Fitting a nanobody to a helix-turn-helix protein

A proline, its ring locked to its own backbone, follows a pair of glycines in a short loop between two helices of our target, an HTH cro/C1-type domain-containing protein from Actinomycetes. The binder is a 112-residue nanobody that covers this loop and the neighbouring helix ends. Every structure and binding effect described here is computed, and nothing has been measured in the lab.

Target sequence: MPRRERPLDPGDSDLLRFATDLRRLREKAGGPSYRAMATRAHYSAASLSEAAGGRRLPTRSLTLAYVRVCGGNLAEWEQRWRRLVSGACPVRRPCC

Starting nanobody: EVQLVESGGGLVQAGGSLRLSCVASGIIFSTWGLAWYRQPPGNERDWVATISRTRKLYADSVKGRFTVSRDNAKNTLYLQMNSLEPEDTATYYCWDVGNQIWGQGTLVTVSS

The two are predicted to dock like this:
């Protein structure tokens, strides 16, 4: 059997929505291939594809590079990214 | 000197129509995607419409009222705007995805 999409944790829906919205932003940009984006974003095509994969929150820099190349609103997407970091990573709490 | 130049903006009454043009100078429009964005006064730049080789896409707020098109022979991108509303007031920018170049913008003001 080919490998199926792994089950999502309860918190993964926010990451999936973030990734879906990144993919929609790419469609709004005319659907450039990740290889076409890579030169302008200064990230590999694999990194850009992974950013929109929904499995892991991409870094701030990778997110903004993806958004910039697709003509998206950087301030809006930085705020969205910051909300996900705050919800996804309680490690910043002292008791951790 | 490579640039995109928008034109056709101006003052128009609600319900009216305008056609915006974007002409590439010093470069040929990419065959990838060409897009219109707008920035309302005091607000962020919002996507309006995209034309690619195979598709036209529109923001929900402009569907049925705006039509994007291109004329490759004239190296020109168009935005036909009908049934204009005051909420359509913005500076409109064209953007060439493949060449990663923004235009300077053309102001559209829609009055009641």
């Amino acid at each position: 059997m080919p490998r199926r999409e792994r089950p999502l944790d309860p918190g993964d829906s926010d990451l999936l929505r973030f990734a879906t919205d990144l993919r929609r932003l790419r469609e709004k940009a005319g659907g450039p291939s990740y290889r076409a984006m890579a030169t302008r974003a200064h990230y590999s095509a694999a990194s850009l594809s992974e950013a929109a994969g929904g499995r892991r929150l991409p870094t701030r820099s990778l997110t903004l590079a993806y958004v910039r190349v697709c003509g998206g609103n950087l301030a809006e997407w930085e705020q969205r990214w910051r909300r996900l970091v705050s919800g996804a990573c309680p490690v910043r709490r002292p008791c951790c | 000197e490579v640039q995109l130049v928008e034109s056709g903006g101006g003052l128009v009454q609600a319900g009216g129509s305008l056609r915006l043009s974007c002409v590439a100078s010093g470069i040929i429009f990419s065959t990838w995607g060409l897009a219109w964005y707008r920035q309302p006064p005091g607000n962020e730049r919002d996507w309006v419409a995209t034309i690619s080789r195979t598709r036209k896409l529109y923001a929900d707020s402009v569907k049925g009222r705006f039509t994007v098109s291109r004329d490759n022979a004239k190296n020109t991108l168009y935005l036909q705007m009908n049934s204009l509303e005051p909420e359509d007031t913005a500076t409109y920018y064209c953007w060439d995805v493949g060449n990663q170049i923004w235009g300077q913008g053309t102001l559209v003001t829609v009055s009641s």

Numbering runs sequentially along each chain, with no antibody scheme. At the start, the nanobody's framework meets the target's Lys28, Cys70, Gly71 and Asn73. CDR1 rests on Pro32 and Ala36, CDR2 on Glu27, Lys28 and Gly30, and CDR3 on Ala29, Arg40 and the stretch from Val69 to Gly71. Each design makes one substitution in the incumbent, the best nanobody so far, and is compared with it.

W32L, in CDR1, leaves predicted binding about level. The nanobody's Trp32 lies against the target's Pro32 and Ala36, whereas the smaller leucine keeps only Ala36. The large ring seems to contribute little, and the starting design remains the incumbent.

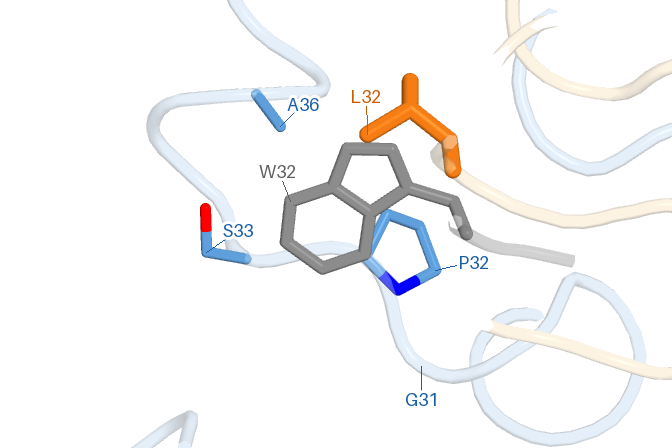
W32L beside the target's Pro32 and Ala36, with the old side chain in gray, the new one in orange and target residues in blue. Each close-up shows one of several predicted models, with close polar atoms joined by dashes; the text goes by what most predictions agree on, which may be fewer bonds.

R55Y, in CDR2, is predicted to strengthen binding. The arginine has no stable hold on the target, but tyrosine lies against Gly30 and hydrogen bonds to the backbone of Glu27, Gly30 and Gly31. Glycines leave the main chain exposed, which plausibly suits a flat ring better than a long, mobile, charged side chain. R55Y is carried forward.

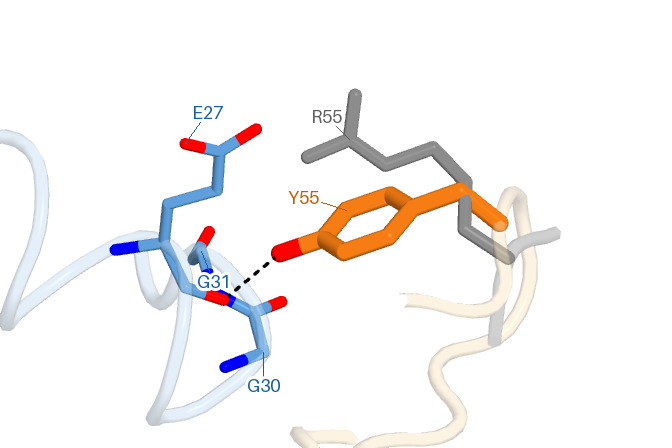
R55Y with the target's Glu27, Gly30 and Gly31.

Y55W brings a large predicted loss. Tryptophan touches the target's Glu27, Gly30 and Gly31 but makes none of tyrosine's hydrogen bonds. Either those bonds matter or the double ring fits the loop poorly, and this design alone cannot tell us which. Tyr55 stays.

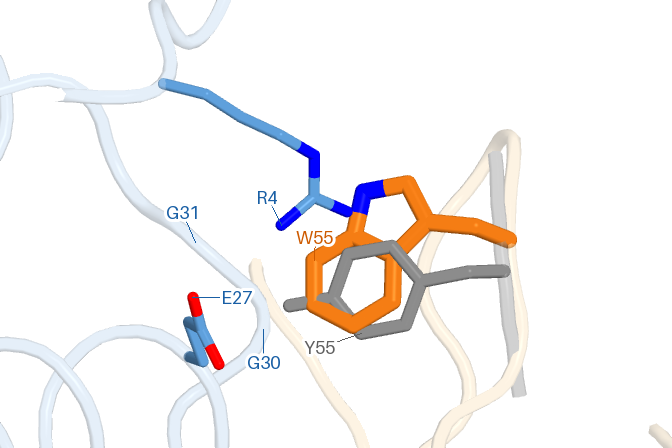
Y55W with the target's Arg4, Glu27, Gly30 and Gly31.

Q100I, in CDR3, is inferior by the score. The nanobody's Gln100 rests against the target's Arg40 and Val69 and hydrogen bonds to the Val69 backbone. Isoleucine has no polar group to offer and keeps only the Arg40 contact. The nanobody's Glu44 also ceases to sit near the like-charged Glu76 of the target, but any relief there apparently falls short of the cost of letting go of Val69.

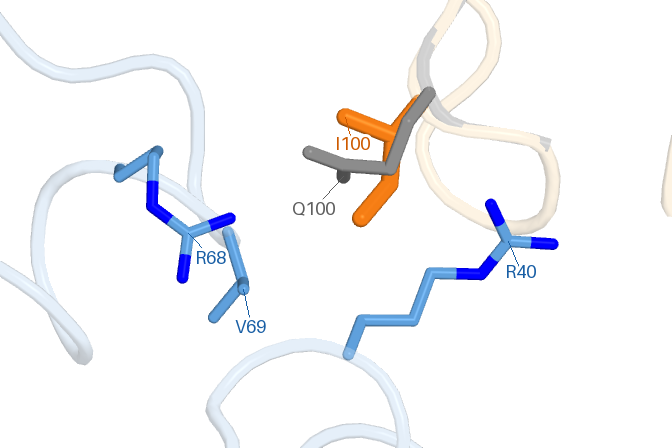
Q100I with the target's Arg40, Arg68 and Val69.

W32L, now made alongside Tyr55, gives a predicted gain. Where tryptophan lies against the target's Pro32 and Ala36, leucine only grazes those two and Arg40. The contacts do not explain the improvement. Since the same substitution was neutral earlier, its value may depend on the rest of the binder. The incumbent becomes W32L+R55Y.

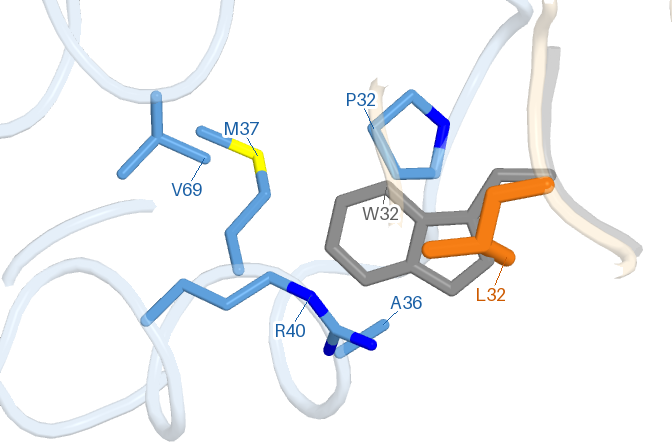
W32L in the Tyr55 background, with the target's Pro32, Ala36, Met37, Arg40 and Val69.

With Y55G, binding is predicted to weaken. Removing the side chain gives up both the packing on the target's Gly30 and the hydrogen bonds to the Glu27 and Gly31 backbone. Glycine, like the original arginine, finds no lasting contact, which suggests that this position needs something to lay against the loop.

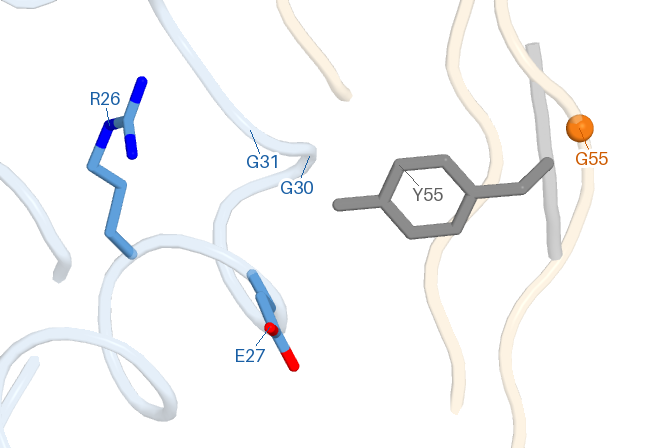
Y55G with the target's Arg26, Glu27, Gly30 and Gly31.

G98W, in CDR3, is far inferior by the score. The nanobody's Gly98 hydrogen bonds to the target's Arg40 through its backbone. Tryptophan keeps that bond and adds contact with Ala36, while the neighbouring Val97 picks up the target's Pro32. The added contacts cannot account for a loss; perhaps the bulky side chain strains a loop that relies on glycine's freedom.

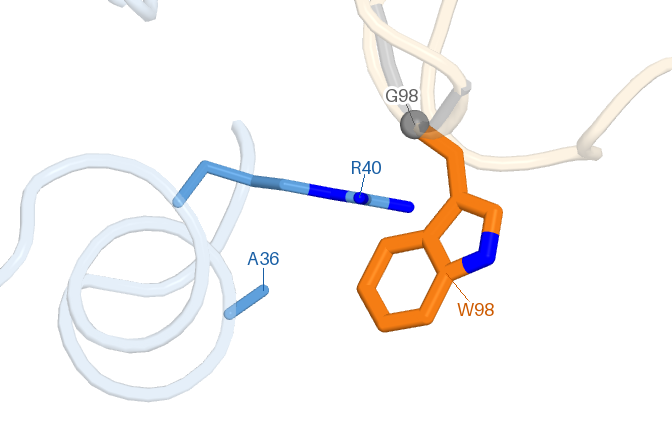
G98W with the target's Ala36 and Arg40.

One position earlier, V97M is predicted to strengthen binding. The short, branched valine touches the target's Ala29. Methionine trades that for Pro32, Met37 and Arg40, a patch that offers a proline ring, a hydrophobic side chain and the aliphatic stem of an arginine. A long, flexible, nonpolar residue is probably well suited to spanning them. The incumbent is now W32L+R55Y+V97M.

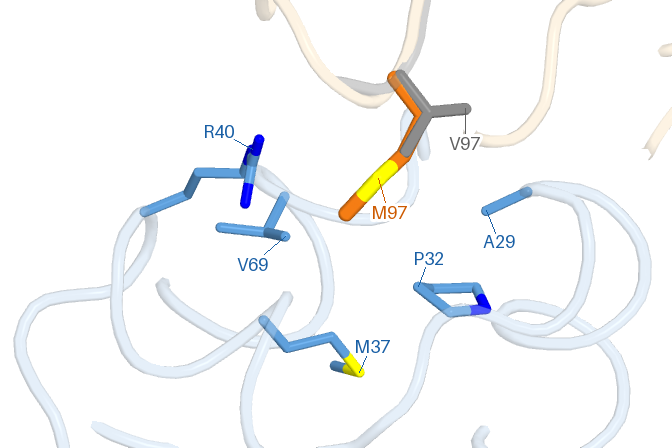
V97M with the target's Ala29, Pro32, Met37, Arg40 and Val69.

For S52R, in CDR2, the result is a large predicted loss. The nanobody's small Ser52 sits against the target's Gly30. With arginine there, the complex cannot be modelled with confidence, so its contacts are unknown. Lack of room beside the loop is a reasonable guess.

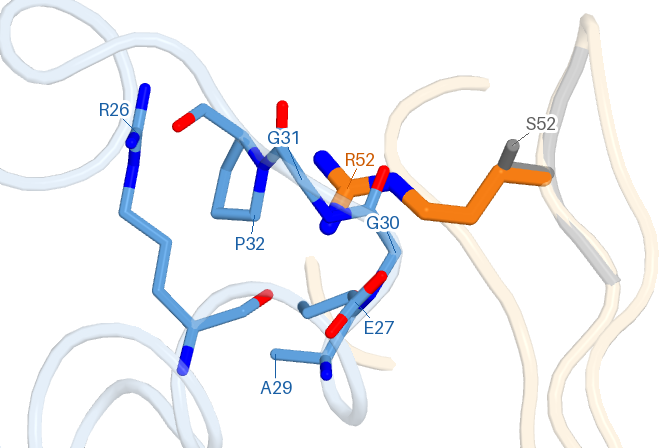
S52R laid onto the earlier design's pose, with the target's Arg26, Glu27, Ala29, Gly30, Gly31 and Pro32.

L57F, also in CDR2, is predicted to weaken binding. Leucine rests against the target's Glu27, which phenylalanine only brushes, and the nearby Tyr55 loses its hydrogen bonds to the Glu27 and Gly31 backbone. The rigid ring may both fit worse itself and unsettle its neighbour.

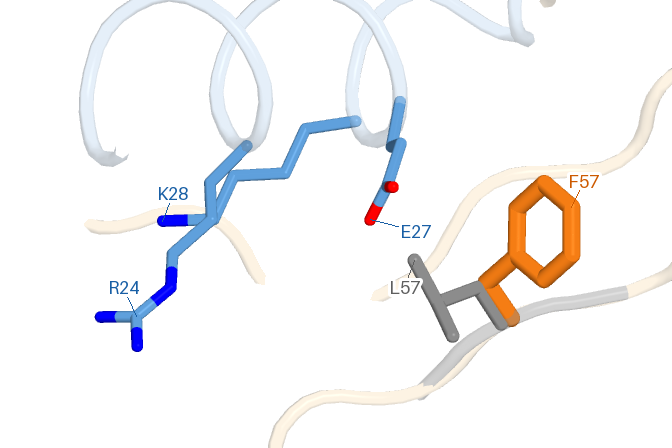
L57F with the target's Arg24, Glu27 and Lys28.

Y55F comes out roughly even by the score. Without the hydroxyl, the hydrogen bonds to the target's Glu27 and Gly31 disappear, as does the packing on Glu27, yet the ring stays on Gly30. Taken with arginine, glycine and tryptophan, this points to a single aromatic ring as the useful feature. Tryptophan's trouble is then more likely size or shape than missing bonds. The incumbent keeps Tyr55.

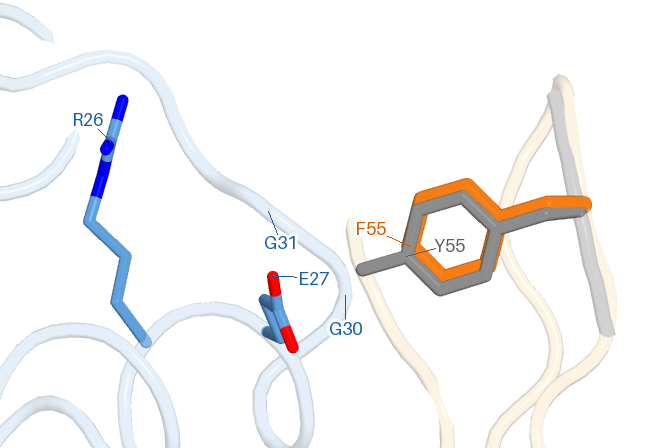
Y55F with the target's Arg26, Glu27, Gly30 and Gly31.

A predicted loss follows G98L. Leucine retains glycine's backbone hydrogen bond to the target's Arg40 and also leans on that residue. As with tryptophan, more contact does not help, hinting that the cost lies in having a sizeable side chain here.

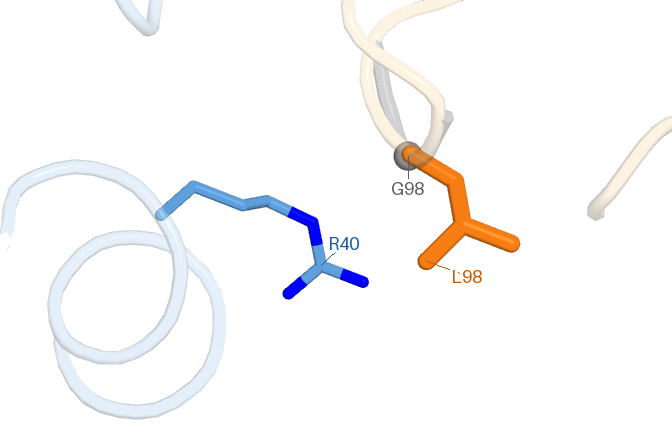
G98L with the target's Arg40.

G33S, in CDR1, is inferior to the incumbent by the score. The nanobody's Gly33 lightly touches the target's Ala29 and Gly30. Serine forms a hydrogen bond to the Ala29 backbone, and Tyr55 gains one to the Gly30 backbone. However, Ser52 comes off Gly30 and Met97 comes off the target's Met37. Even this small addition seems to shift the fit, exchanging packing for hydrogen bonds that are worth less.

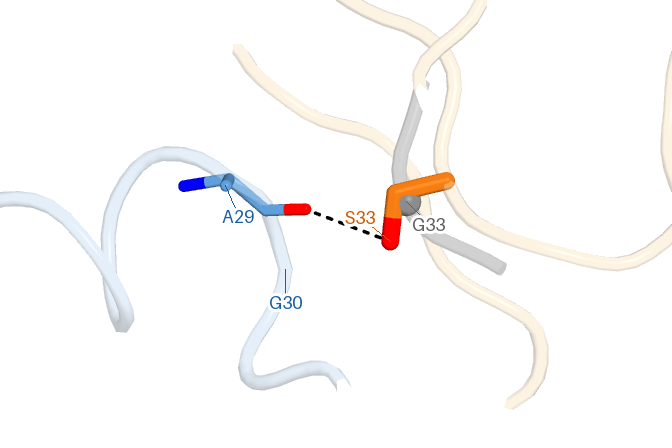
G33S with the target's Ala29 and Gly30.

L57M makes little difference to predicted binding. Methionine preserves leucine's contact with the target's Glu27 and extends to Lys28. The position appears to accept either aliphatic side chain more readily than phenylalanine, but the extra reach earns nothing clear, and Leu57 remains.

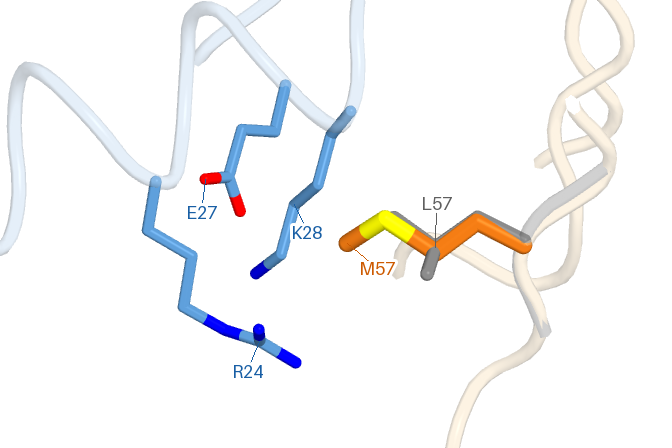
L57M with the target's Arg24, Glu27 and Lys28.

G98K is predicted to weaken binding. The backbone hydrogen bond to the target's Arg40 survives, and lysine adds no contact. A positive charge near arginine may be unwelcome, but the uncharged leucine and tryptophan lose too. The explanation that covers them all is a need for glycine's small size or backbone flexibility.

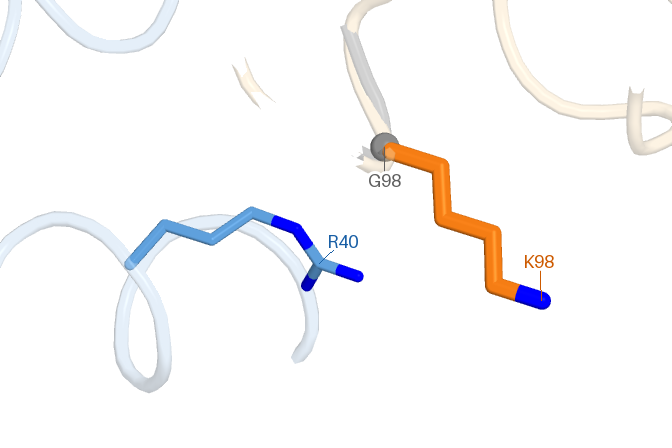
G98K with the target's Arg40.

M97I produces a large predicted loss. Isoleucine keeps the target's Pro32 and touches Ala29 and Val69, but gives up Met37 and Arg40. The nanobody's Trp95, meanwhile, loses those same Ala29 and Val69 contacts. Like valine, isoleucine branches close to the backbone, so it probably lacks methionine's reach, and its extra bulk may crowd the tryptophan. Met97 stays.

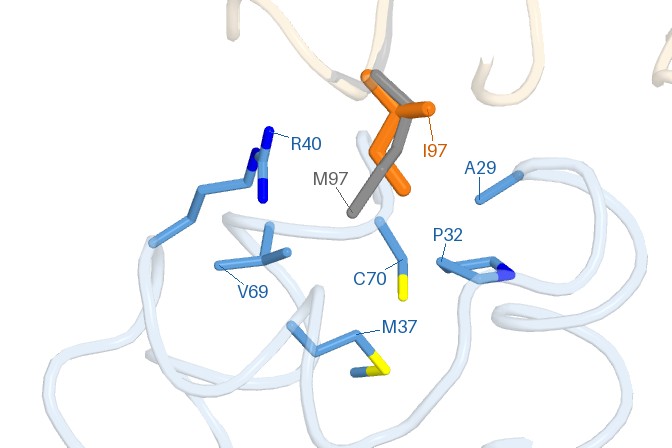
M97I with the target's Ala29, Pro32, Met37, Arg40, Val69 and Cys70.

The best design overall is W32L+R55Y+V97M, a large predicted gain over the start, with a confidently modelled interface.

Final nanobody: EVQLVESGGGLVQAGGSLRLSCVASGIIFSTLGLAWYRQPPGNERDWVATISRTYKLYADSVKGRFTVSRDNAKNTLYLQMNSLEPEDTATYYCWDMGNQIWGQGTLVTVSS

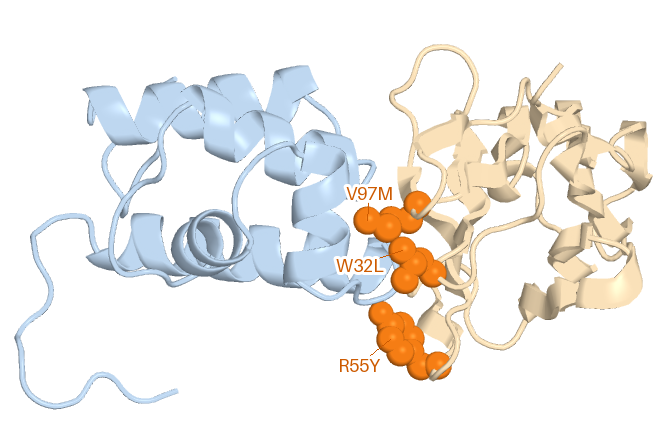
The whole final complex, with the target in pale blue, the nanobody in pale orange and the side chains that differ from the start as orange spheres.

On this target, the predictions favor a single aromatic ring, tyrosine or phenylalanine, at nanobody position 55 against the target's Gly30. They favor a long, unbranched methionine at 97 to span Pro32, Met37 and Arg40, and glutamine at 100, whose polar tip can reach the Val69 backbone. Position 57 takes leucine or methionine against Glu27. Leucine at 32 is preferred once Tyr55 is present, though it has little contact. The nanobody's Trp47 and Thr50 on Lys28, Trp95 and Trp102 around Gly71, and Glu44 at Asn73 complete the modelled interface, but were never varied.

The predictions also favor keeping the nanobody's Gly33, Ser52 and Gly98 small, since every larger replacement tried there loses. Avoid tryptophan or glycine at 55, phenylalanine at 57, side chains branched near the backbone at 97, and isoleucine at 100. An extra contact or hydrogen bond is a poor reason for a substitution here if it disturbs the packing of its neighbours.